The target was TsaE, a tRNA threonylcarbamoyladenosine biosynthesis protein from Alphaproteobacteria. Its site comprised an exposed strand, the loop preceding it and nearby helices. All structures and outcomes here were computed, and no statement about binding rests on an experiment.

Target sequence: MTVIELHDEAATAAFATRLARLARRGDVIALKGELGAGKTSFARAFIRARAGRQEEVPSPTFTLVQTYEMPELTIWHFDGFRLRDPEEGWELGIEDAFRDGVSLVEWPERFGPLIPMRRLQITLEHVGSPGAAPEARRAIIDAGPQWADRLAMLAEA

Starting minibinder, 66 residues: NKENAPPYKLRIAYPALATGEILTIDFDYRGGRLTLAQPPRGIDDPDDLAEWLRNAAMVIDEVNNQ

Predicted structure:
Amino acid sequence: MTVIELHDEAATAAFATRLARLARRGDVIALKGELGAGKTSFARAFIRARAGRQEEVPSPTFTLVQTYEMPELTIWHFDGFRLRDPEEGWELGIEDAFRDGVSLVEWPERFGPLIPMRRLQITLEHVGSPGAAPEARRAIIDAGPQWADRLAMLAEA
Amino acid sequence: NKENAPPYKLRIAYPALATGEILTIDFDYRGGRLTLAQPPRGIDDPDDLAEWLRNAAMVIDEVNNQ
């Protein structure tokens, strides 16, 4: 388990950018945290980094998945907040996403066992200490050994 | 410079309020502009169709009126 301190919103975006550059086809990145913890902002920064800086990531609250099909990569952004039953994941294309794309999954607990054990899990928390910036975050990373080299590269920042 | 933005296709899926069906909206992003890629298909419930049209317009406005 690795902990990364993210002093402000720019640090969170930089972290998402570095992760995006290391992501590979088949990766599943589970984003945990309370409402307002920054999961969607993280996902938007990740997508922008991989798709180019002019990428606009819409943020409609009604969606369960947004799929960005680009020439060299498809990014799947799942939001389980409104998921009614984990089995809906199959209808949303989760099998194709986890095989062929790079997946960002908000509220991964709502998908239950569909989230593979090989996922990278990032929990975003507010830093509650006095003097911390309101947008400061702590990223708690839980992943198996297949991520070890990439986690070392992320921690060096 | 949006005109040089790499193209992509965007698909959005959501549960329709009236019926609960998972509906999809497909878009093309090219030259910094998002457009609807396909008309609605197979949406029998008129409230679902109205919702689909409103959601498509909302996403287009959000991206293009940045």

The binder's first strand paired with target L64 to E69 through backbone hydrogen bonds. Its helix lay against target P58 and F62, and its second strand reached target R84 and E91. Each variant was compared with the baseline, the best design up to that point. Mutated positions always refer to the binder.

## Variant 1: positions 7 and 13

The mutations were P to V at position 7, which grazed target M70 and P71, and A to D at position 13, whose backbone bonded to target L64 and V65. Together they were expected to reduce affinity sharply. No reliable binding arrangement emerged. Aspartate favors strands poorly and may have disturbed the pairing, although neither mutation was tested alone.

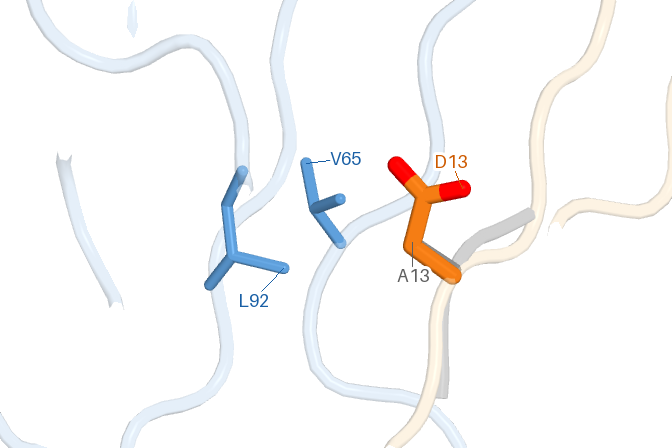
A to D at position 13, overlaid on the earlier pose near target V65 and L92, with the old side chain gray, the new one orange and target residues blue. These views use one predicted model apiece and draw its polar contacts as dashes; some don't hold up in repeat predictions, and the text doesn't count them.

## Variant 2: position 14

Y to L at position 14 replaced a strand residue that packed against target F62. A large reduction in affinity was expected. Leucine only brushed target F62, T63 and L64, while binder N55 lost target F62 and binder Y8 lost target M70. Hydrophobicity alone apparently could not replace the aromatic ring.

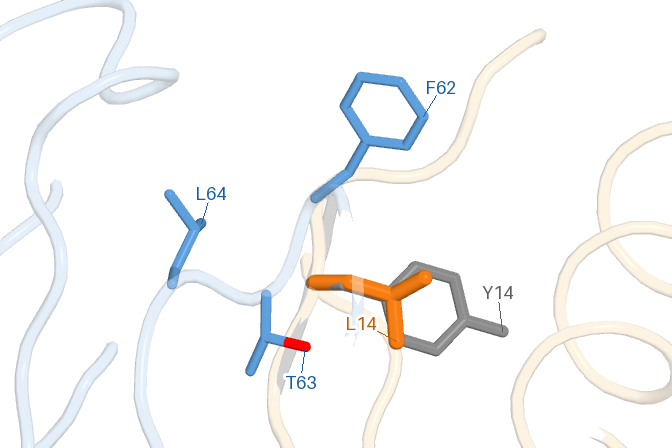
Y to L at position 14, with target F62, T63 and L64.

## Variant 3: position 66

Q to R at position 66 altered the binder's last residue, which rested on target E56. Predicted affinity was essentially unchanged. Arginine barely reached target E56 and V57 and formed no salt bridge.

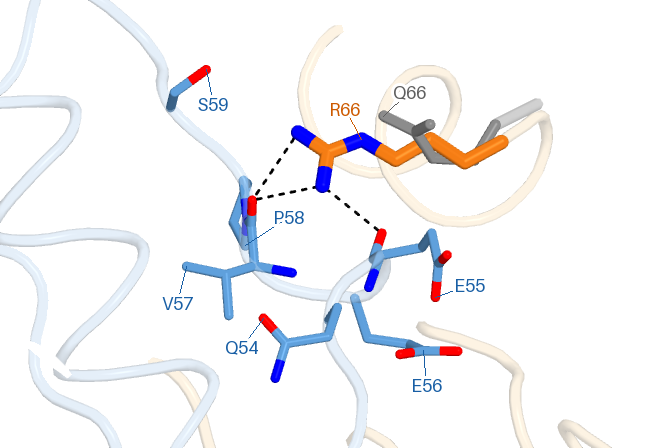
Q to R at position 66, with target Q54 through S59.

## Variant 4: positions 49 and 66

This variant combined L to R at position 49, a helix site without steady target contact, with Q to R at position 66, beside target E56. The pair was expected to enhance affinity and became the baseline. Binder R66 packed on target E56, while R49 remained off the interface. Since R66 alone had been neutral, R49 probably contributed, alone or in combination, but the contacts did not explain how.

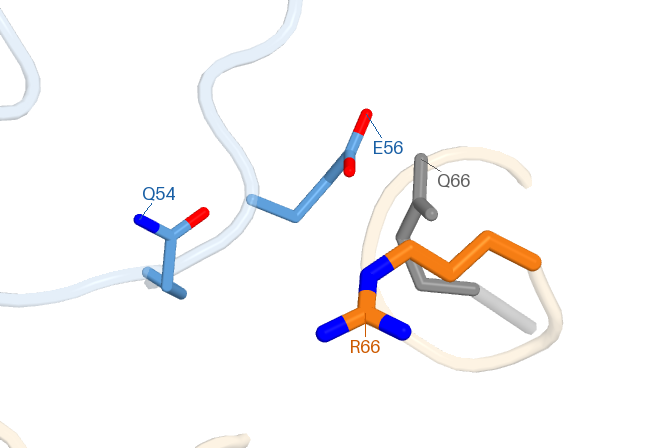
Q to R at position 66, with target Q54 and E56.

## Variant 5: positions 5 and 14

A to N at position 5 changed a loop residue touching target E55, and Y to R at position 14 removed the ring against target F62. Expected affinity fell steeply. Binder N5 met target Q54, R14 only skimmed target F62 to L64, and binder N55 again lost target F62. The resemblance to variant 2 suggested that losing tyrosine mattered, though this variant did not isolate it.

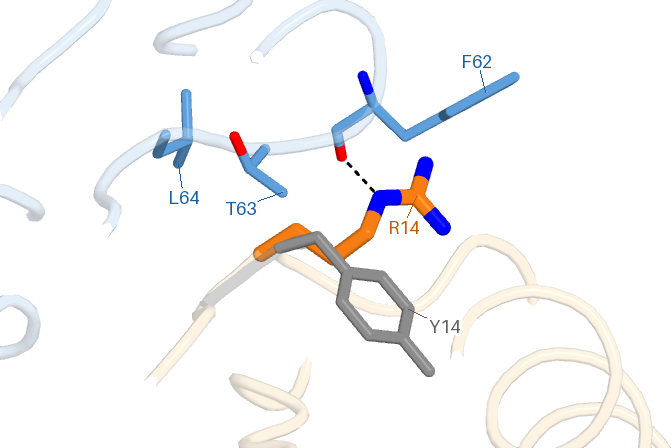
Y to R at position 14, with target F62, T63 and L64.

## Variant 6: position 66

R to K at position 66 shortened the side chain lying on target E56. No appreciable change in affinity was expected. Lysine made no lasting contact, suggesting that this terminal packing contributed little.

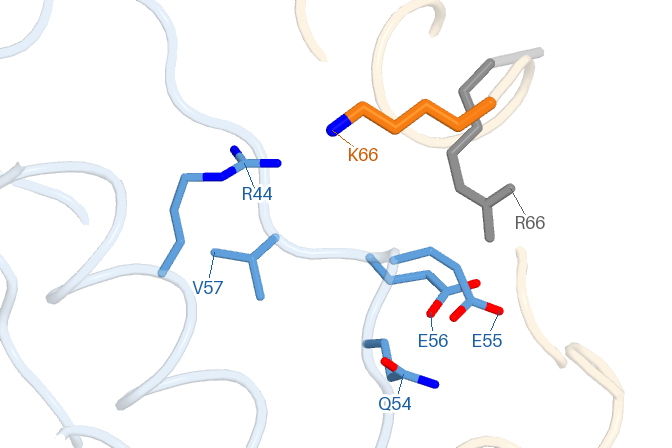
R to K at position 66, with target R44 and Q54 through V57.

## Variant 7: positions 22 and 63

The mutations were I to R at position 22, in the second strand against target E91, and V to K at position 63, in the helix against target E56 and P58. The combination was expected to reduce affinity greatly. The complex could not be modelled with confidence. Long, charged side chains may have disrupted nonpolar packing at either site.

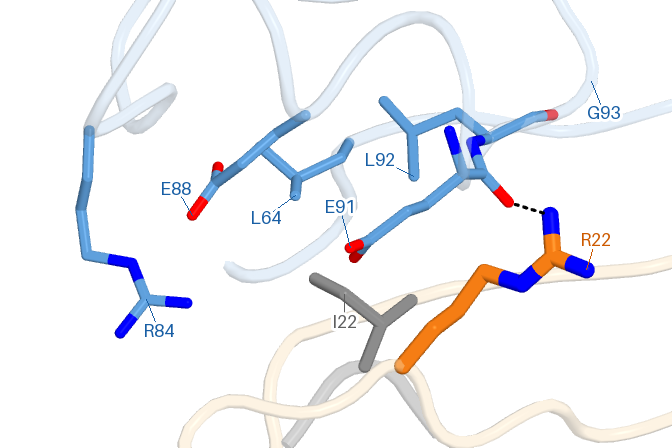
I to R at position 22, with target L64, R84, E88 and E91 through G93.

## Variant 8: positions 8 and 11

Y to W at position 8 enlarged the ring on target Y68, and R to K at position 11 changed a residue whose backbone bonded to target T67. A reduction in affinity was expected. Binder W8 packed on target Y68 and M70, and K11 kept the backbone bond. Binder P6 left target G52, and binder R66 approached the like-charged target R44. These shifts may have been costly, but could not be assigned to either mutation.

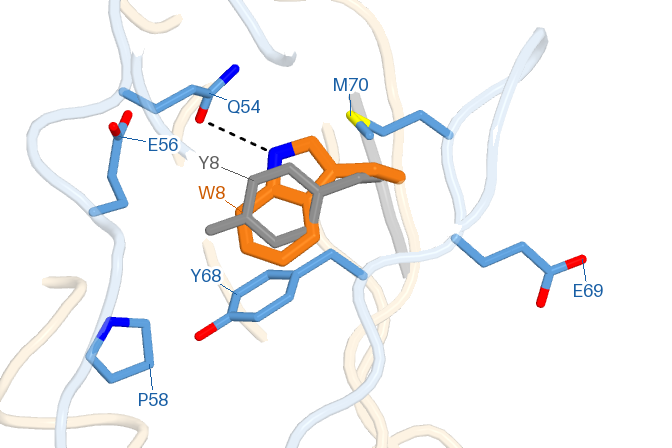
Y to W at position 8, with target residues including Y68, E69 and M70.

## Variant 9: position 22

I to T at position 22 put a smaller, polar residue where isoleucine had packed on target E91. This was expected to reduce affinity. Threonine made only marginal contact with target R84, E91 and L92, so shorter reach or greater polarity could have been responsible.

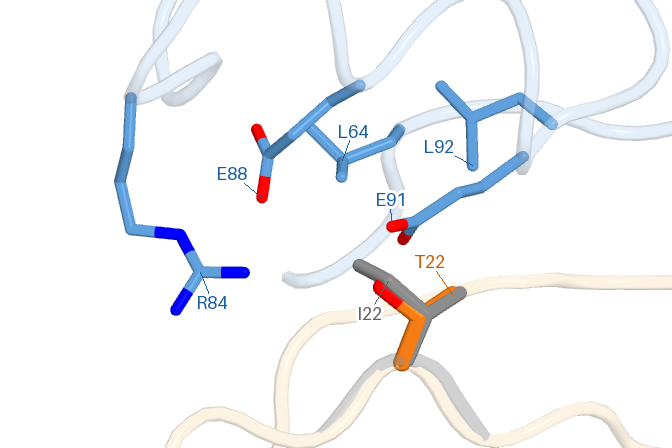
I to T at position 22, with target L64, R84, E88, E91 and L92.

## Variant 10: position 22

I to V at position 22 trimmed the same side chain against target E91 while keeping it nonpolar. Predicted affinity declined. Like threonine, valine scarcely touched target R84, E91 and L92, and binder P6 lost target G52. Insufficient length was therefore the likelier explanation for both variants.

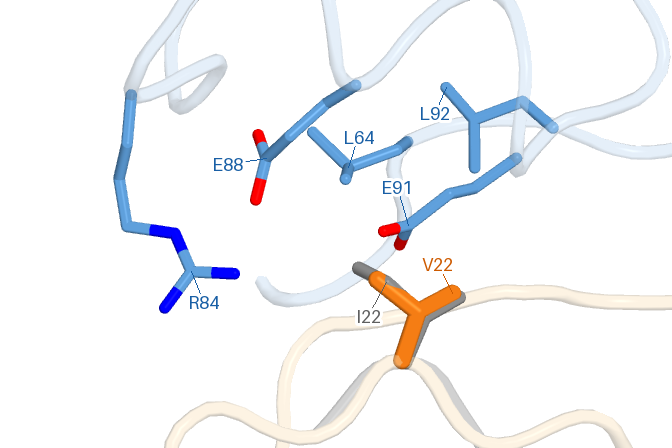
I to V at position 22, with target L64, R84, E88, E91 and L92.

## Variant 11: position 62

E to K at position 62 reversed the charge of a helix residue resting on target P58. Affinity was expected to stay about level. Lysine had no persistent contact, binder V59 lost target P58, and binder R66 neared target R44. New packing of binder M58 on target F62 may have compensated.

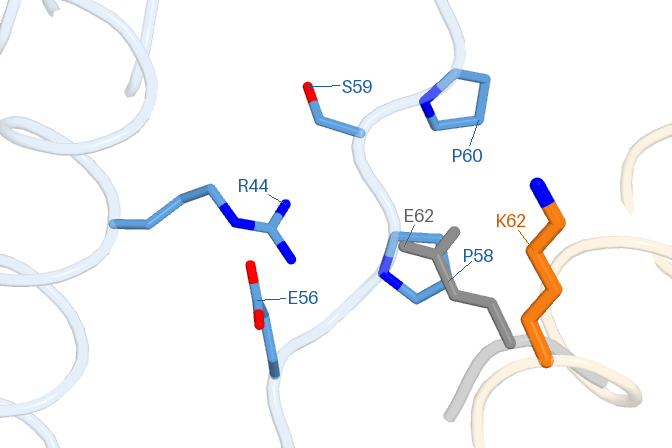
E to K at position 62, with target R44, E56, P58, S59 and P60.

## Variant 12: position 15

P to R at position 15 replaced a first-strand residue that packed on target L64. The mutation was expected to enhance affinity and joined R49 and R66 in the baseline. Arginine formed a salt bridge with target E88, hydrogen-bonded to the backbone of target R82 and packed along target R84. Binder I22 gained target L64 and L92, and binder M58 gained target F62. These additions apparently outweighed the like charge of target R84, its lost hydrogen bond to binder G20, and the separation of binder P6 from target G52.

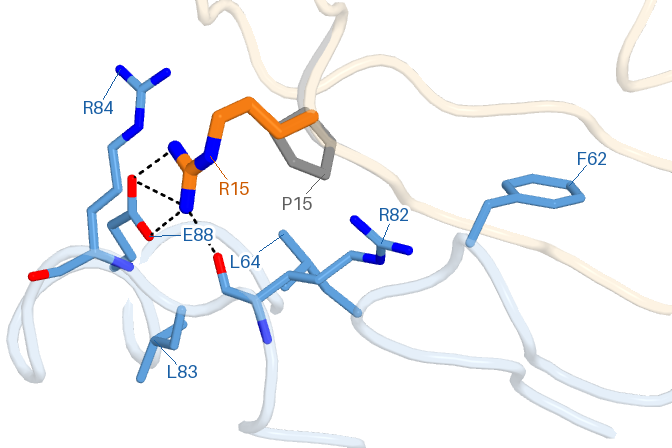
P to R at position 15, with target F62, L64, R82, L83, R84 and E88.

## Variant 13: positions 5 and 58

A to S at position 5, now without steady contact, accompanied M to E at position 58, which lay on target F62. Expected affinity hardly moved. Binder S5 touched target E55, while binder E58 barely met target F62 and binder I12 lost it. The methionine contact thus seemed dispensable, unless serine offset its loss.

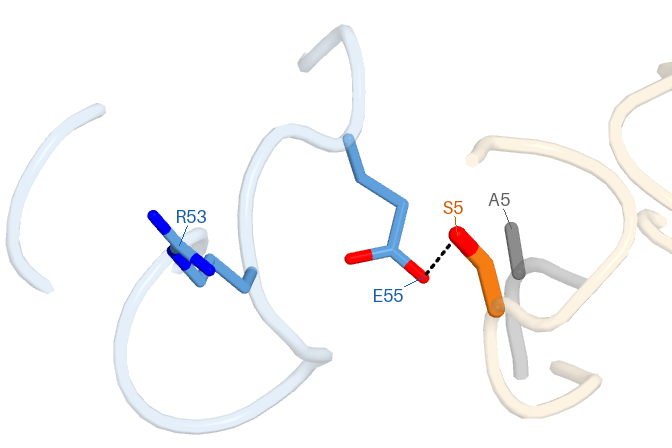
A to S at position 5, with target R53 and E55.

## Variant 14: positions 13 and 55

The mutations were A to Y at position 13, backbone-paired with target L64 and V65, and N to L at position 55, against target F62. They were expected to leave affinity much the same. Binder Y13 preserved the pairing and packed on target V65, W76 and L92, while L55 stayed on target F62. Binder K2 gained a salt bridge to target E56, but binder I12 lost target Q66 and binder E62 lost target P58, possibly cancelling the gains.

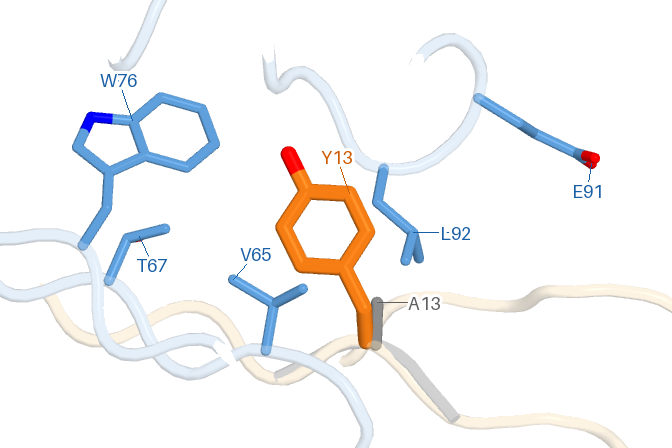
A to Y at position 13, with target V65, T67, W76, E91 and L92.

## Variant 15: positions 14 and 55

Y to Q at position 14 and N to D at position 55 changed residues that both packed on target F62. The expected result was reduced affinity. Binder Q14 lay on target T63 instead, D55 had no steady contact, and binder I12 and M58 also lost target F62. Stripping the packing from this ring was the likely cause, with each mutation's share unresolved.

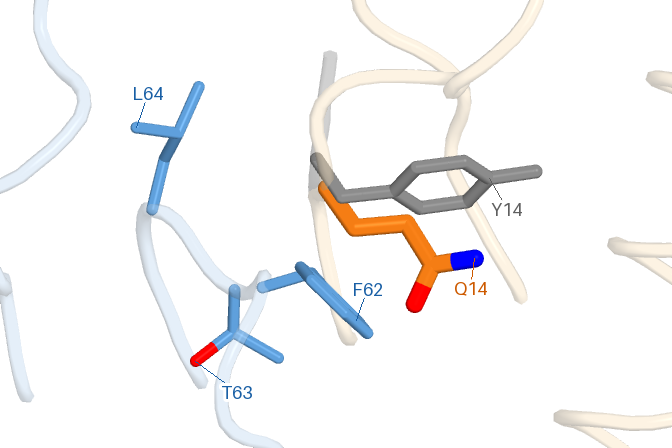
Y to Q at position 14, with target F62, T63 and L64.

## Variant 16: positions 9 and 62

K to L at position 9 changed a residue paired with and packed on target E69. E to M at position 62 changed one that touched target P58 and bonded to the backbone of target S59. Affinity was predicted to remain similar. Binder L9 retained both interactions, and M62 packed on target S59 and P60. Neither original charge appeared essential.

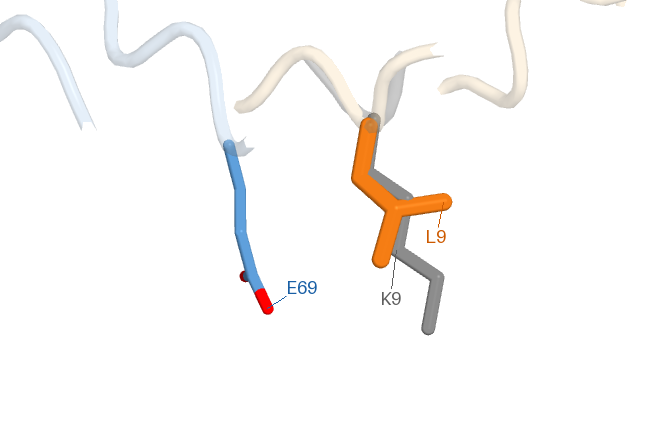
K to L at position 9, with target E69.

## Variant 17: position 8

Y to F at position 8 removed the hydroxyl from a ring contacting target E55, Y68 and M70. Little effect on affinity was expected. Phenylalanine kept target Y68 and M70 and exchanged E55 for R53, suggesting that the ring mattered more than its hydroxyl.

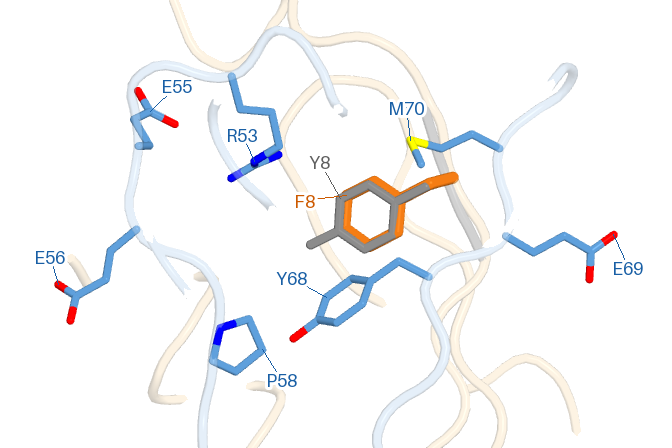
Y to F at position 8, with target residues including R53, E55, Y68 and M70.

## Variant 18: position 55

N to F at position 55 placed an aromatic ring where asparagine had met target F62. Expected affinity was comparable to the baseline. Phenylalanine packed on target P60 and F62, and new contacts included a backbone bond between binder R15 and target F62. However, binder I12 and M58 both lost target F62, so the packing may simply have been redistributed.

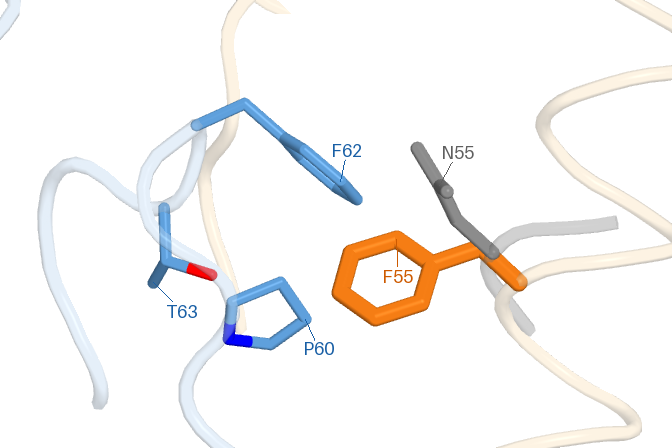
N to F at position 55, with target P60, F62 and T63.

## The final design

Variant 12 was the best overall, carrying arginine at positions 15, 49 and 66. Its interface was modelled with confidence, and it was expected to enhance affinity greatly over the start.

Final sequence: NKENAPPYKLRIAYRALATGEILTIDFDYRGGRLTLAQPPRGIDDPDDRAEWLRNAAMVIDEVNNR

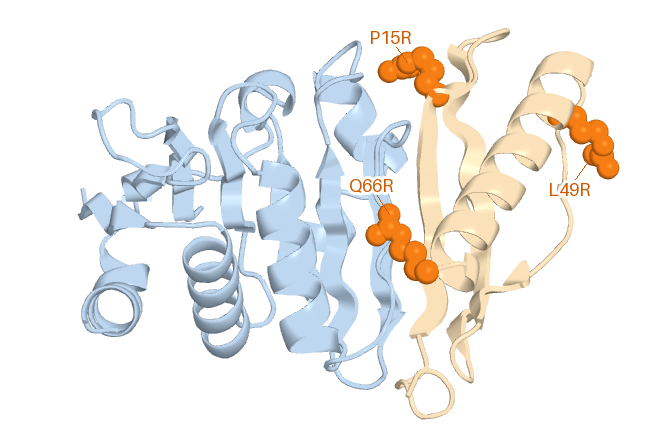
The final complex, with the target pale blue, the binder pale orange and side chains that differ from the start as orange spheres.

The predictions favored a binder strand paired with target L64 to E69 through positions 9, 11 and 13. Along it, they favored tyrosine at position 14 against target F62, arginine at 15 reaching target E88 and R82, and tyrosine or phenylalanine at 8 against target Y68 and M70. Position 22 was best served by isoleucine, long enough to reach target L64, E91 and L92. The binder helix covered target P58 and F62 and tolerated changes at 55, 58 and 62, as did the terminus at 66. Arginine at 49, together with R66, was favored for reasons the contacts left open.

The predictions argued against losing the ring at position 14 or shortening position 22. They also disfavored, though only within paired mutations, aspartate at 13 or 55, arginine at 22, lysine at 63 and tryptophan at 8.